The binder, a nanobody, covers a mostly helical surface of a helix-turn-helix type 11 domain-containing protein from Bacillota. There, aromatic side chains lie among polar and charged ones, with loops alongside.

Target sequence: MEDKQLAEYLRQYHLGEGSAATSRELERTFSVRGKELRDAVNRLRRRGIPIASSSNGYFYTAAEQEVRATIAHMTHRISGIAAAIRGLNQSLEKFDTAQLRIPGGDSP

Starting nanobody: QVQLVESGGGLVQAGGSLRLSCAASESISSFYSMGWFRQAPGPEREFVATIDLSRDITYYRNSVKGRFTISRDNAKNTVYLQMNNMKPEDTAVYYCAALRGRSPPLAEYFDYWGQGTQVTVSS

Structure prediction before any mutation:
């Protein structure tokens, strides 16, 4: 699968949110697996090709607002991951008090 | 040798209707996809409507959704494009095309093409 052909197919067949293609349909159309499809979309986005996502799959954007919505959605997911990482860092405190105090031993 | 013959083109007033037919020289069930492309003055043929003949799934260019309908008649080896509420922007030469193998249904992959039929929409 060539990345440019995925982009051109989406531009012609799946323009705008109401016309999204499911991941399964794209996998069938290009004879690829889900990972290969996701990697191609990521490469295209990194090159500035305006491919959006919705709950119904991928589409080529028809309007600026669709690009902005995709950016906002992706930014929100990044913020969620960052919050989870902060929580995991806090949980490490549960292990700081597990050290045994040994008379005459070095401090932790 | 596969031949595709379009018919039904012509002149229509804006808001009017035309029906295009594409007769194939062999069973259309032998194709993966068939469809319609159009070329206005300019360099590119553009996708209008295609049908995945194995799943009977239809696809439309956004600007024609709700106005155009692609259909088939296997007994007549024919694919149709019903064009309603036509607009001057629909003026073009319309080409029937067929794709034998499983490929993305982009113009560059279609194996067989008709000669085209002129459709003109007057305001």
């Amino acid at each position: 699968m060539e990345d440019k052909q995925l982009a051109e197919y989406l531009r012609q067949y799946h323009l705008g949110e109401g016309s999204a293609a499911t991941s399964r349909e794209l996998e069938r159309t290009f004879s690829v697996r889900g990972k290969e499809l996701r990697d191609a979309v990521n490469r295209l986005r990194r090159r500035g090709i305006p491919i959006a996502s919705s709950s119904n799959g991928y589409f080529y954007t028809a309007a600026e607002q669709e690009v902005r919505a995709t950016i906002a959605h992706m930014t929100h997911r990044i913020s969620g991951i960052a919050a989870a990482i902060r929580g995991l860092n806090q949980s490490l405190e549960k292990f700081d008090t597990a050290q045994l105090r040994i008379p005459g031993g070095d401090s932790p | 040798q596969v031949q595709l013959v379009e018919s039904g083109g012509g002149l229509v007033q804006a808001g009017g209707s035309l029906r295009l037919s594409c007769a194939a020289s062999e069973s259309i069930s032998s194709f993966y996809s068939m469809g319609w492309f159009r070329q206005a003055p300019g360099p590119e043929r553009e996708f209008v409507a295609t049908i995945d003949l194995s799943r009977d799934i239809t696809y439309y260019r956004n600007s024609v959704k709700g106005r155009f309908t692609i259909s088939r008649d296997n007994a007549k080896n024919t694919v149709y494009l019903q064009m309603n509420n036509m607009k001057p922007e629909d003026t073009a030469v319309y080409y029937c095309a067929a794709l034998r193998g499983r490929s993305p249904p982009l113009a560059e992959y279609f194996d067989y093409w008709g000669q085209g039929t002129q459709v003109t929409v007057s305001s």

The covered surface includes target Q5, E8, Y9, Q12 and Y13 in one helical stretch and E25, R28, T29 and F30 in another. Numbering is sequential along each chain and follows no antibody scheme. All structures and binding outcomes here are computational estimates, not measurements.

Edits are always in the nanobody, and each design is made from and compared with the best design so far, initially the starting sequence.

## Design 1

Q: What happens when D52R and S54R add two arginines to CDR2?

A: Predicted affinity is far lower. Neither original residue has a steady target contact, and the variant cannot be placed reliably, so contacts do not explain the drop. Even positions that seem idle may matter.

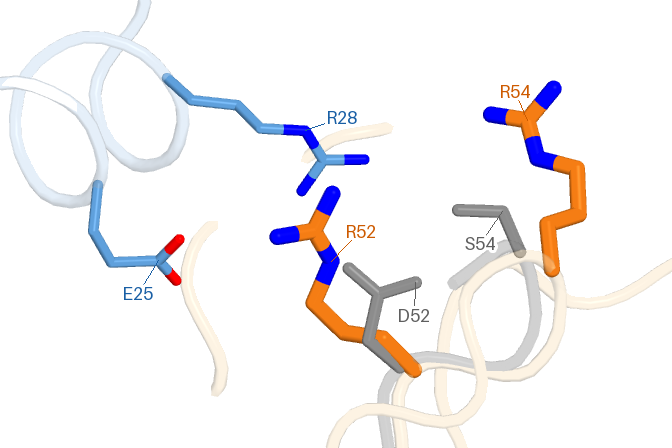
D52R and S54R are overlaid on the earlier pose near target E25 and R28, with old side chains gray, new ones orange and target residues blue. Only one of the repeated predictions is pictured each time, with dashes for its possible hydrogen bonds; the description keeps to bonds found in a majority of the models.

## Design 2

Q: How does D52R fare with A107P in CDR3?

A: It ranks far lower. Like D52, A107 has no consistent contact to lose, and the new binding arrangement is uncertain. Proline restricts the backbone and could reshape CDR3, but neither edit is tested alone.

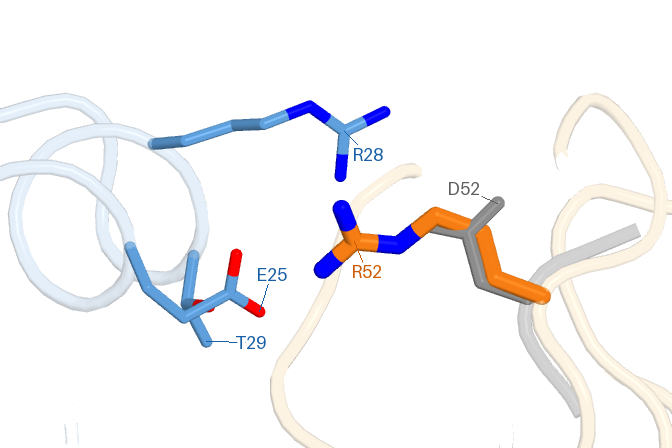
D52R is overlaid on the earlier pose near target E25, R28 and T29.

## Design 3

Q: R55Q in CDR2 and R102E in CDR3 replace two arginines. What follows?

A: The predicted effect is strongly negative. Both arginines sit near target R28, a like charge, but R55 also forms a salt bridge with target E25 that neutral glutamine cannot keep. Any relief from repulsion appears insufficient, although no dependable structure confirms this.

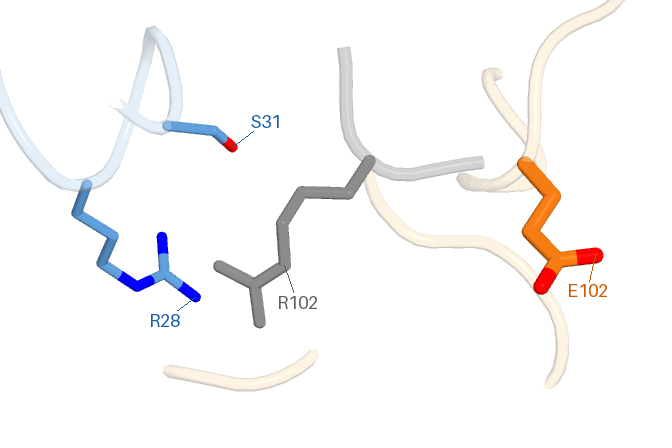
R102E is overlaid on the earlier pose beside target R28 and S31.

## Design 4

Q: What does pairing D52R with Y59A in CDR2 do?

A: Predicted affinity decreases sharply, and the pose becomes uncertain. D52 has no steady partner, whereas Y59 rests against target Y13 and H14 and hydrogen-bonds to target E25. Alanine lacks both ring and hydroxyl, a plausible cause.

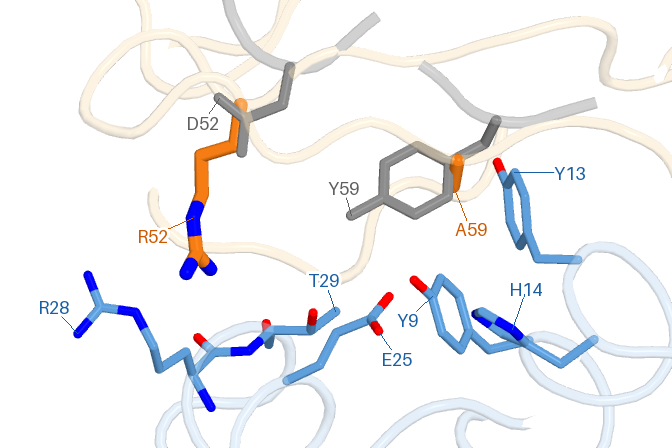
Y59A and D52R appear with target Y9, Y13, H14, E25, R28 and T29.

## Design 5

Q: Where do R102E and P104S, both in CDR3, leave the design?

A: It scores far below the start. Glutamate could in principle attract target R28 where R102 repels it, but serine gives up the proline ring that lies against target F30. With no trustworthy model of the complex, the two effects cannot be separated.

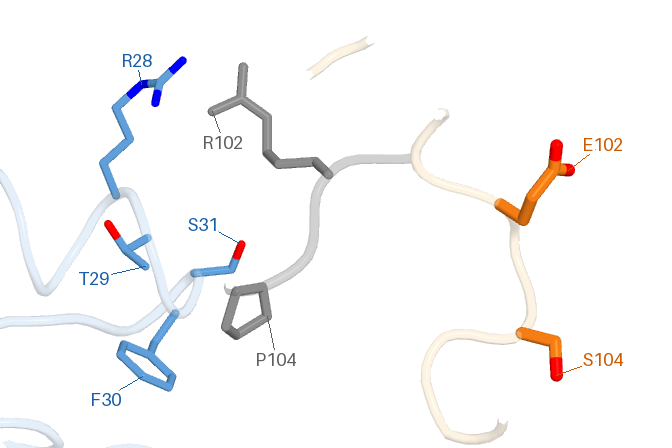
P104S and R102E are overlaid on the earlier pose near target R28, T29, F30 and S31.

## Design 6

Q: What if R55P puts a proline into CDR2 while P105S takes one from CDR3?

A: Predicted affinity is much lower, with no clear placement. R55P removes the charge that pairs with target E25. P105 nestles against target Y9 and Y13, and its backbone hydrogen-bonds to Y13. Serine could keep that bond but offers less nonpolar surface and rigidity.

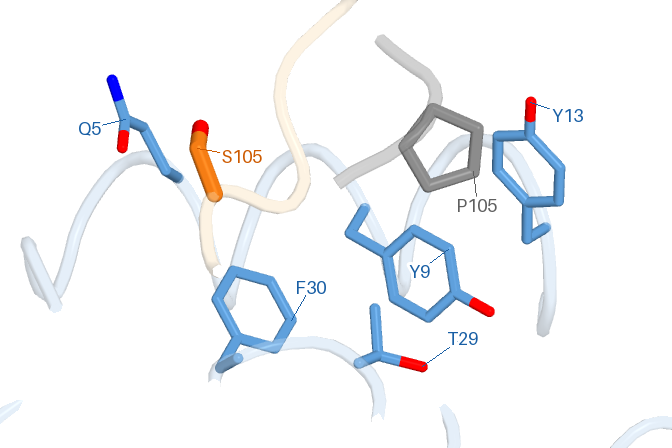
P105S is overlaid on the earlier pose among target Q5, Y9, Y13, T29 and F30.

## Design 7

Q: How does Y32R in CDR1 combine with P104S?

A: The design ranks far lower and has no reliable pose. Y32 makes no lasting target contact, while P104 again gives up the ring that meets target F30. Both designs with P104S fall, which suggests, without proving, that this packing matters.

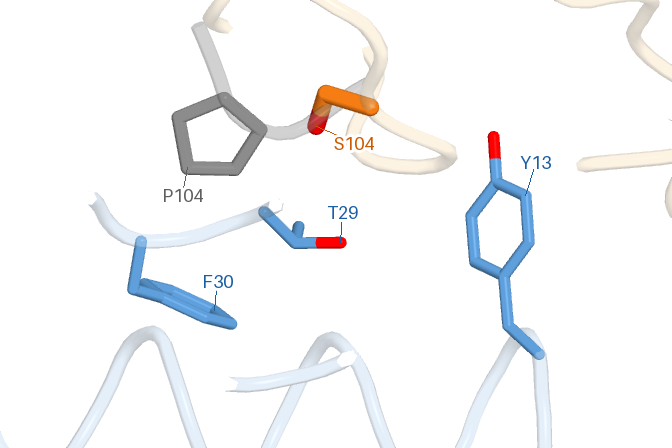
P104S is overlaid on the earlier pose near target Y13, T29 and F30.

## Design 8

Q: What comes of enlarging two side chains, with Y32W in CDR1 and L106F in CDR3?

A: The predicted effect is heavily negative. Y32 has no regular partner, but L106 fits against target Q5, E8 and Y9 along the helix. A flat, rigid ring may suit that spot less well than leucine, though the variant's own contacts are unresolved.

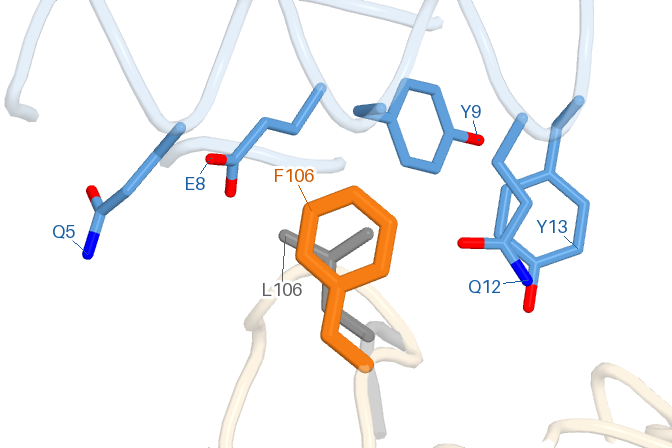
L106F appears against target Q5, E8, Y9, Q12 and Y13.

## Design 9

Q: How do the CDR3 edits L99N and L106P perform?

A: Predicted affinity decreases greatly, and no convincing complex emerges. L99 does not engage the target steadily. Proline at 106 would lack leucine's reach toward target Q5, E8 and Y9, and might also bend the loop.

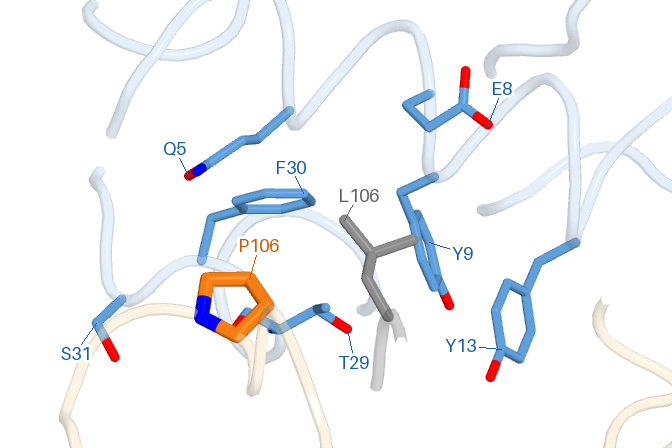
L106P is overlaid on the earlier pose near target Q5, E8, Y9 and Y13.

## Design 10

Q: What is the result of giving CDR3 more bulk with P104L and L106Y?

A: The variant scores far below the start, its position on the target unclear. The edits alter both the contact with target F30 and the one with target Q5, E8 and Y9. Shape may count for more here than added surface.

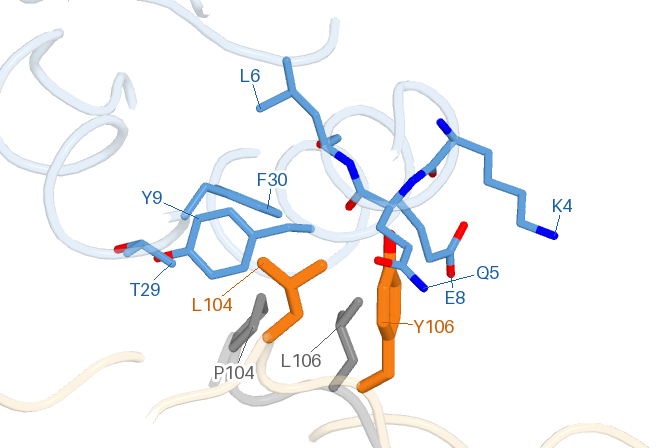
L106Y and P104L are overlaid on the earlier pose near target Q5, E8, Y9, T29 and F30.

## Design 11

Q: What happens with L106I and the charge reversal E108R in CDR3?

A: Predicted affinity is far lower, and the pose is doubtful. Isoleucine branches closer to the backbone than leucine and may fit target Q5, E8 and Y9 differently. Arginine replaces a glutamate that hydrogen-bonds to target Q5. Either edit could be responsible.

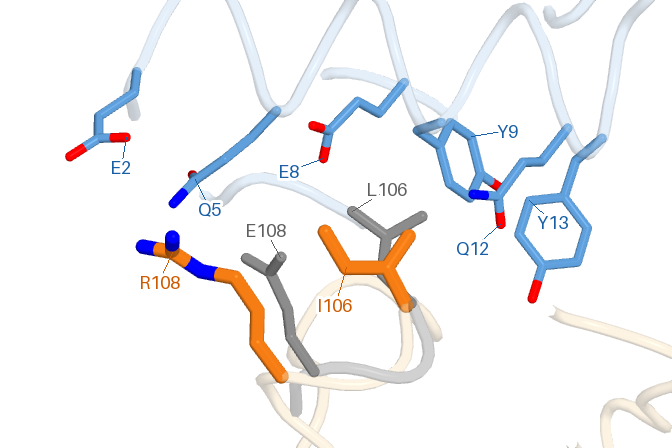
L106I and E108R appear with target E2, Q5, E8, Y9, Q12 and Y13.

## Design 12

Q: How does D52R fare alongside Y109N in CDR3?

A: Predicted affinity increases greatly, making this the best design so far, and both edits carry forward. Where D52 has no steady contact, the longer R52 hydrogen-bonds to target Y9 and T29. N109 keeps the hydrogen bond to target Q5 while shedding tyrosine's packing there, and binder R102 no longer has its close like-charge encounter with target R28.

The new bonds plausibly help, but D52R also occurs in designs 1, 2 and 4, which fall. Its value apparently depends on the accompanying edit, so the credit belongs to the pair.

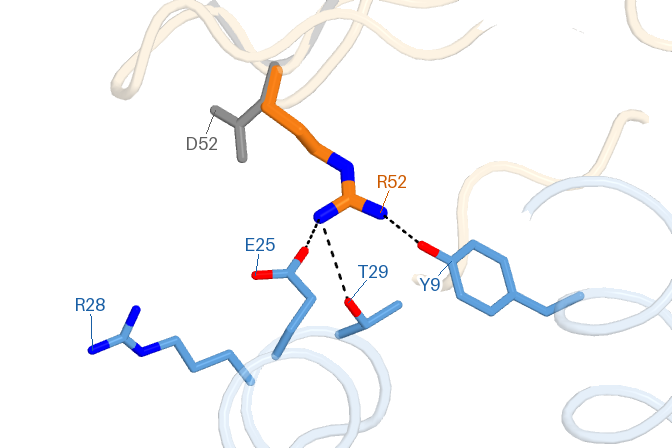
D52R appears with target Y9, E25, R28 and T29.

## Design 13

Q: What do Y59S in CDR2 and R102Q in CDR3 do on this background?

A: The design ranks far lower and cannot be positioned with confidence. R102 only grazes target R28 and S31, while Y59 lies against target Y13 and hydrogen-bonds to target E25. Serine keeps a hydroxyl but probably lacks the length to reach E25.

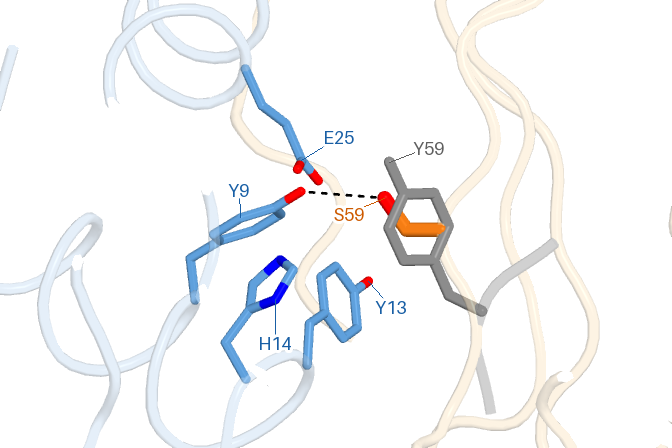
Y59S appears with target Y9, Y13, H14 and E25.

## Design 14

Q: What follows from G101S and S103K in CDR3?

A: The predicted effect is positive, and both edits join the best design so far. Position 101 still has no steady contact, and K103 merely brushes target T29, as serine does. Nearby, binder R102 gains packing against target R28, while binder P105 loses its packing against target Y13. A subtle change in loop shape is possible, but the edited residues' own contacts do not explain the gain.

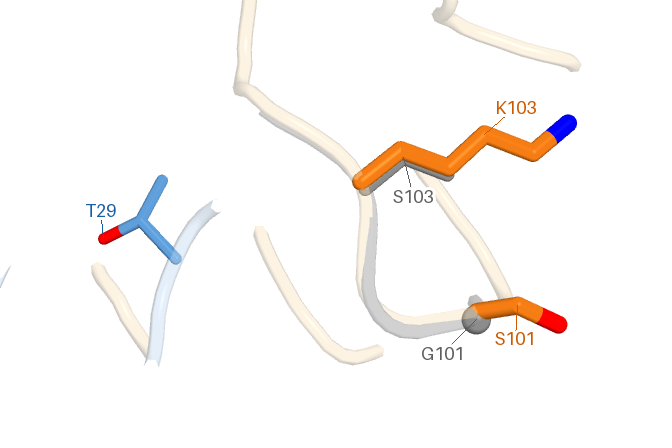
S103K and G101S appear with target T29.

## Design 15

Q: How does the design respond to smaller side chains, Y59V and L106S?

A: Predicted affinity decreases steeply, leaving no credible pose. Valine has neither the ring that meets target Y13 nor the hydroxyl for target E25. Serine would give up much of leucine's contact with target Q5, E8 and Y9.

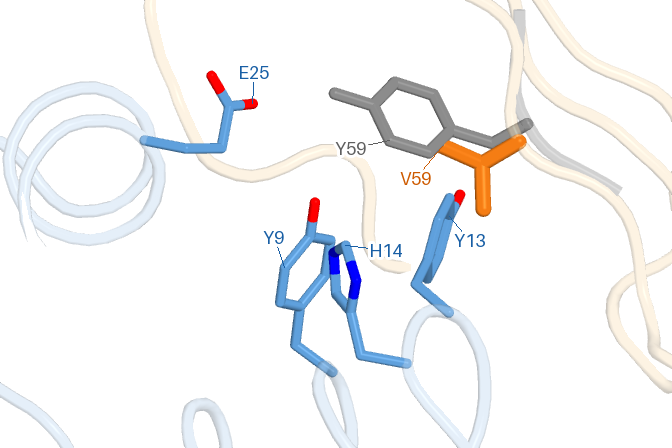
Y59V is overlaid on the earlier pose near target Y9, Y13, H14 and E25.

## Design 16

Q: What is the effect of T50S and R55V in CDR2?

A: The variant scores far below the best design so far. T50 both hydrogen-bonds to and rests against target Y13, yet S50 does neither despite keeping a hydroxyl. R55, by now without its salt bridge, sits near target R28, and V55 makes no steady contact.

The losses spread: binder F47 leaves target Q12, R52 loses its bond to target Y9, and Y59 its bond to target E25. Threonine's methyl group may help seat this whole face, though R55V could contribute.

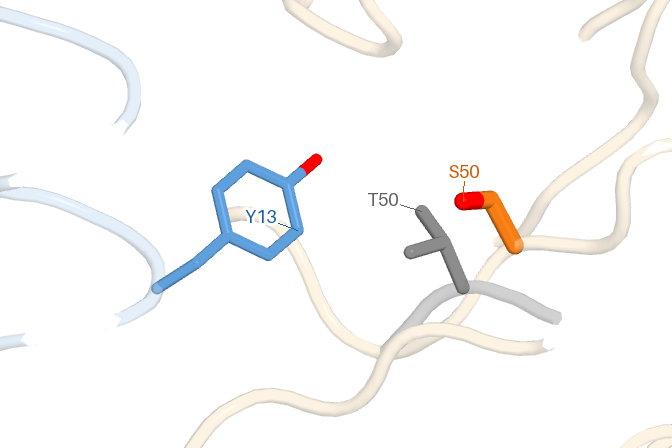
T50S appears beside target Y13.

## Design 17

Q: Where do R102H and L106Y in CDR3 rank?

A: They rank far lower, with the binding arrangement unresolved. R102 now lies along target R28 and hydrogen-bonds to its backbone, which the shorter histidine may not reach. Tyrosine again replaces the leucine that fits target Q5, E8 and Y9.

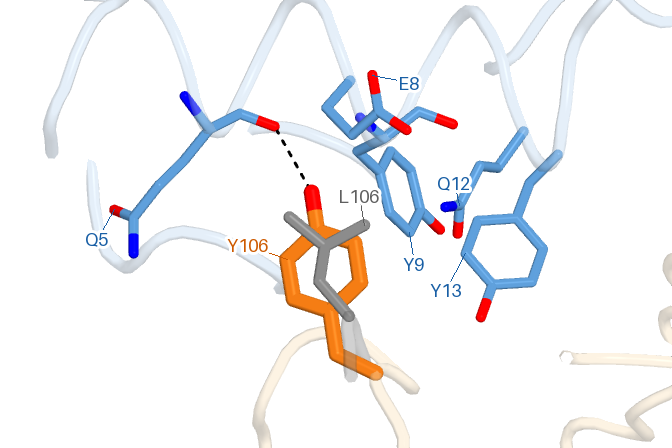
L106Y appears against target Q5, E8, Y9, Q12 and Y13.

## Design 18

Q: What do P105Y and E108T bring to CDR3?

A: The predicted effect is strongly negative, and the pose is unreliable. P105 sits against target Y9 with its backbone bonded to target Y13, a geometry tyrosine may disturb. Threonine removes a like charge near target E2, but may be too short to keep E108's hydrogen bond to target Q5.

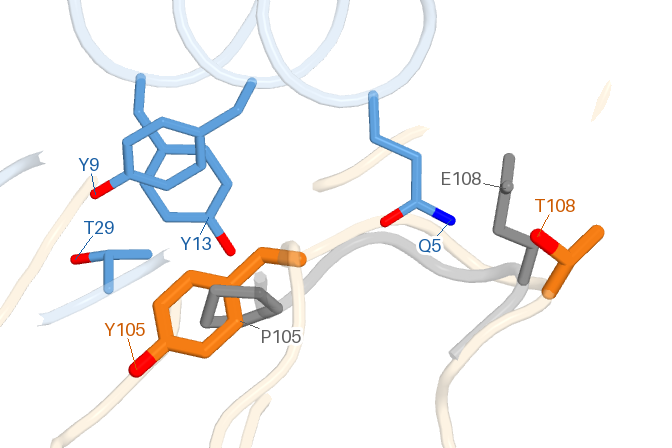
P105Y and E108T are overlaid on the earlier pose near target Q5, Y9, Y13 and T29.

## Design 19

Q: How does the aromatic pair R55Y and L106F fare?

A: Predicted affinity is much lower, with no secure placement. R55Y removes a positive charge near target R28, but L106F again alters the fit against target Q5, E8 and Y9. Every replacement of L106 accompanies a large drop, though always with a second edit.

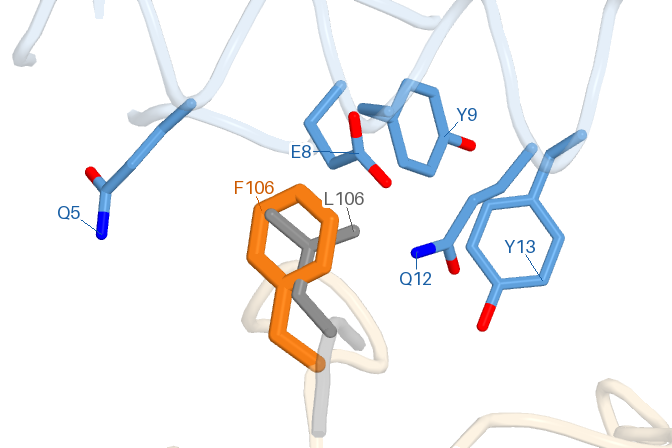
L106F appears with target Q5, E8, Y9, Q12 and Y13.

## What this target wants

Design 14 is the overall best. It carries D52R, G101S, S103K and Y109N, has a confidently modelled interface and ranks far higher than the start.

Final nanobody: QVQLVESGGGLVQAGGSLRLSCAASESISSFYSMGWFRQAPGPEREFVATIRLSRDITYYRNSVKGRFTISRDNAKNTVYLQMNNMKPEDTAVYYCAALRSRKPPLAENFDYWGQGTQVTVSS

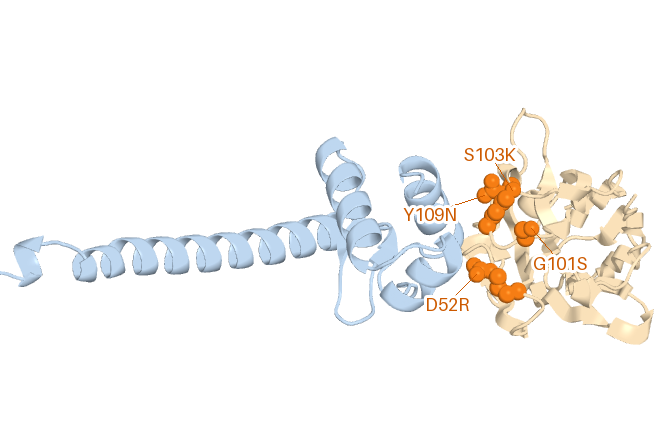
The whole final complex shows the target in pale blue, the binder in pale orange and the side chains that differ from the start as orange spheres.

The predictions favor close-fitting side chains along the target's Q5 to Y13 stretch: leucine at binder 106 against Q5, E8 and Y9, proline at 105 against Y9, and threonine at 50 and the aromatic F47 and Y59 around Y13. Binder P104 extends this packing to target T29 and F30.

Around that core they favor hydrogen-bonding groups with the reach to meet their partners. Binder R52, introduced with N109, links target Y9 and T29, Y59 reaches target E25, and R102 bonds to the backbone of target R28. Binder E108 and N109 hold target Q5, while the framework's N62 and K65, never edited, bond to the backbone of target L15 and to target S19. S101 and K103 are favored as a pair, for unclear reasons.

The predictions argue against shrinking T50 or Y59, replacing P104, P105 or L106, and removing R55, R102 or E108 merely because a like charge is nearby. Since every design carries two edits, these warnings rest on combinations, with the most repeated evidence at L106.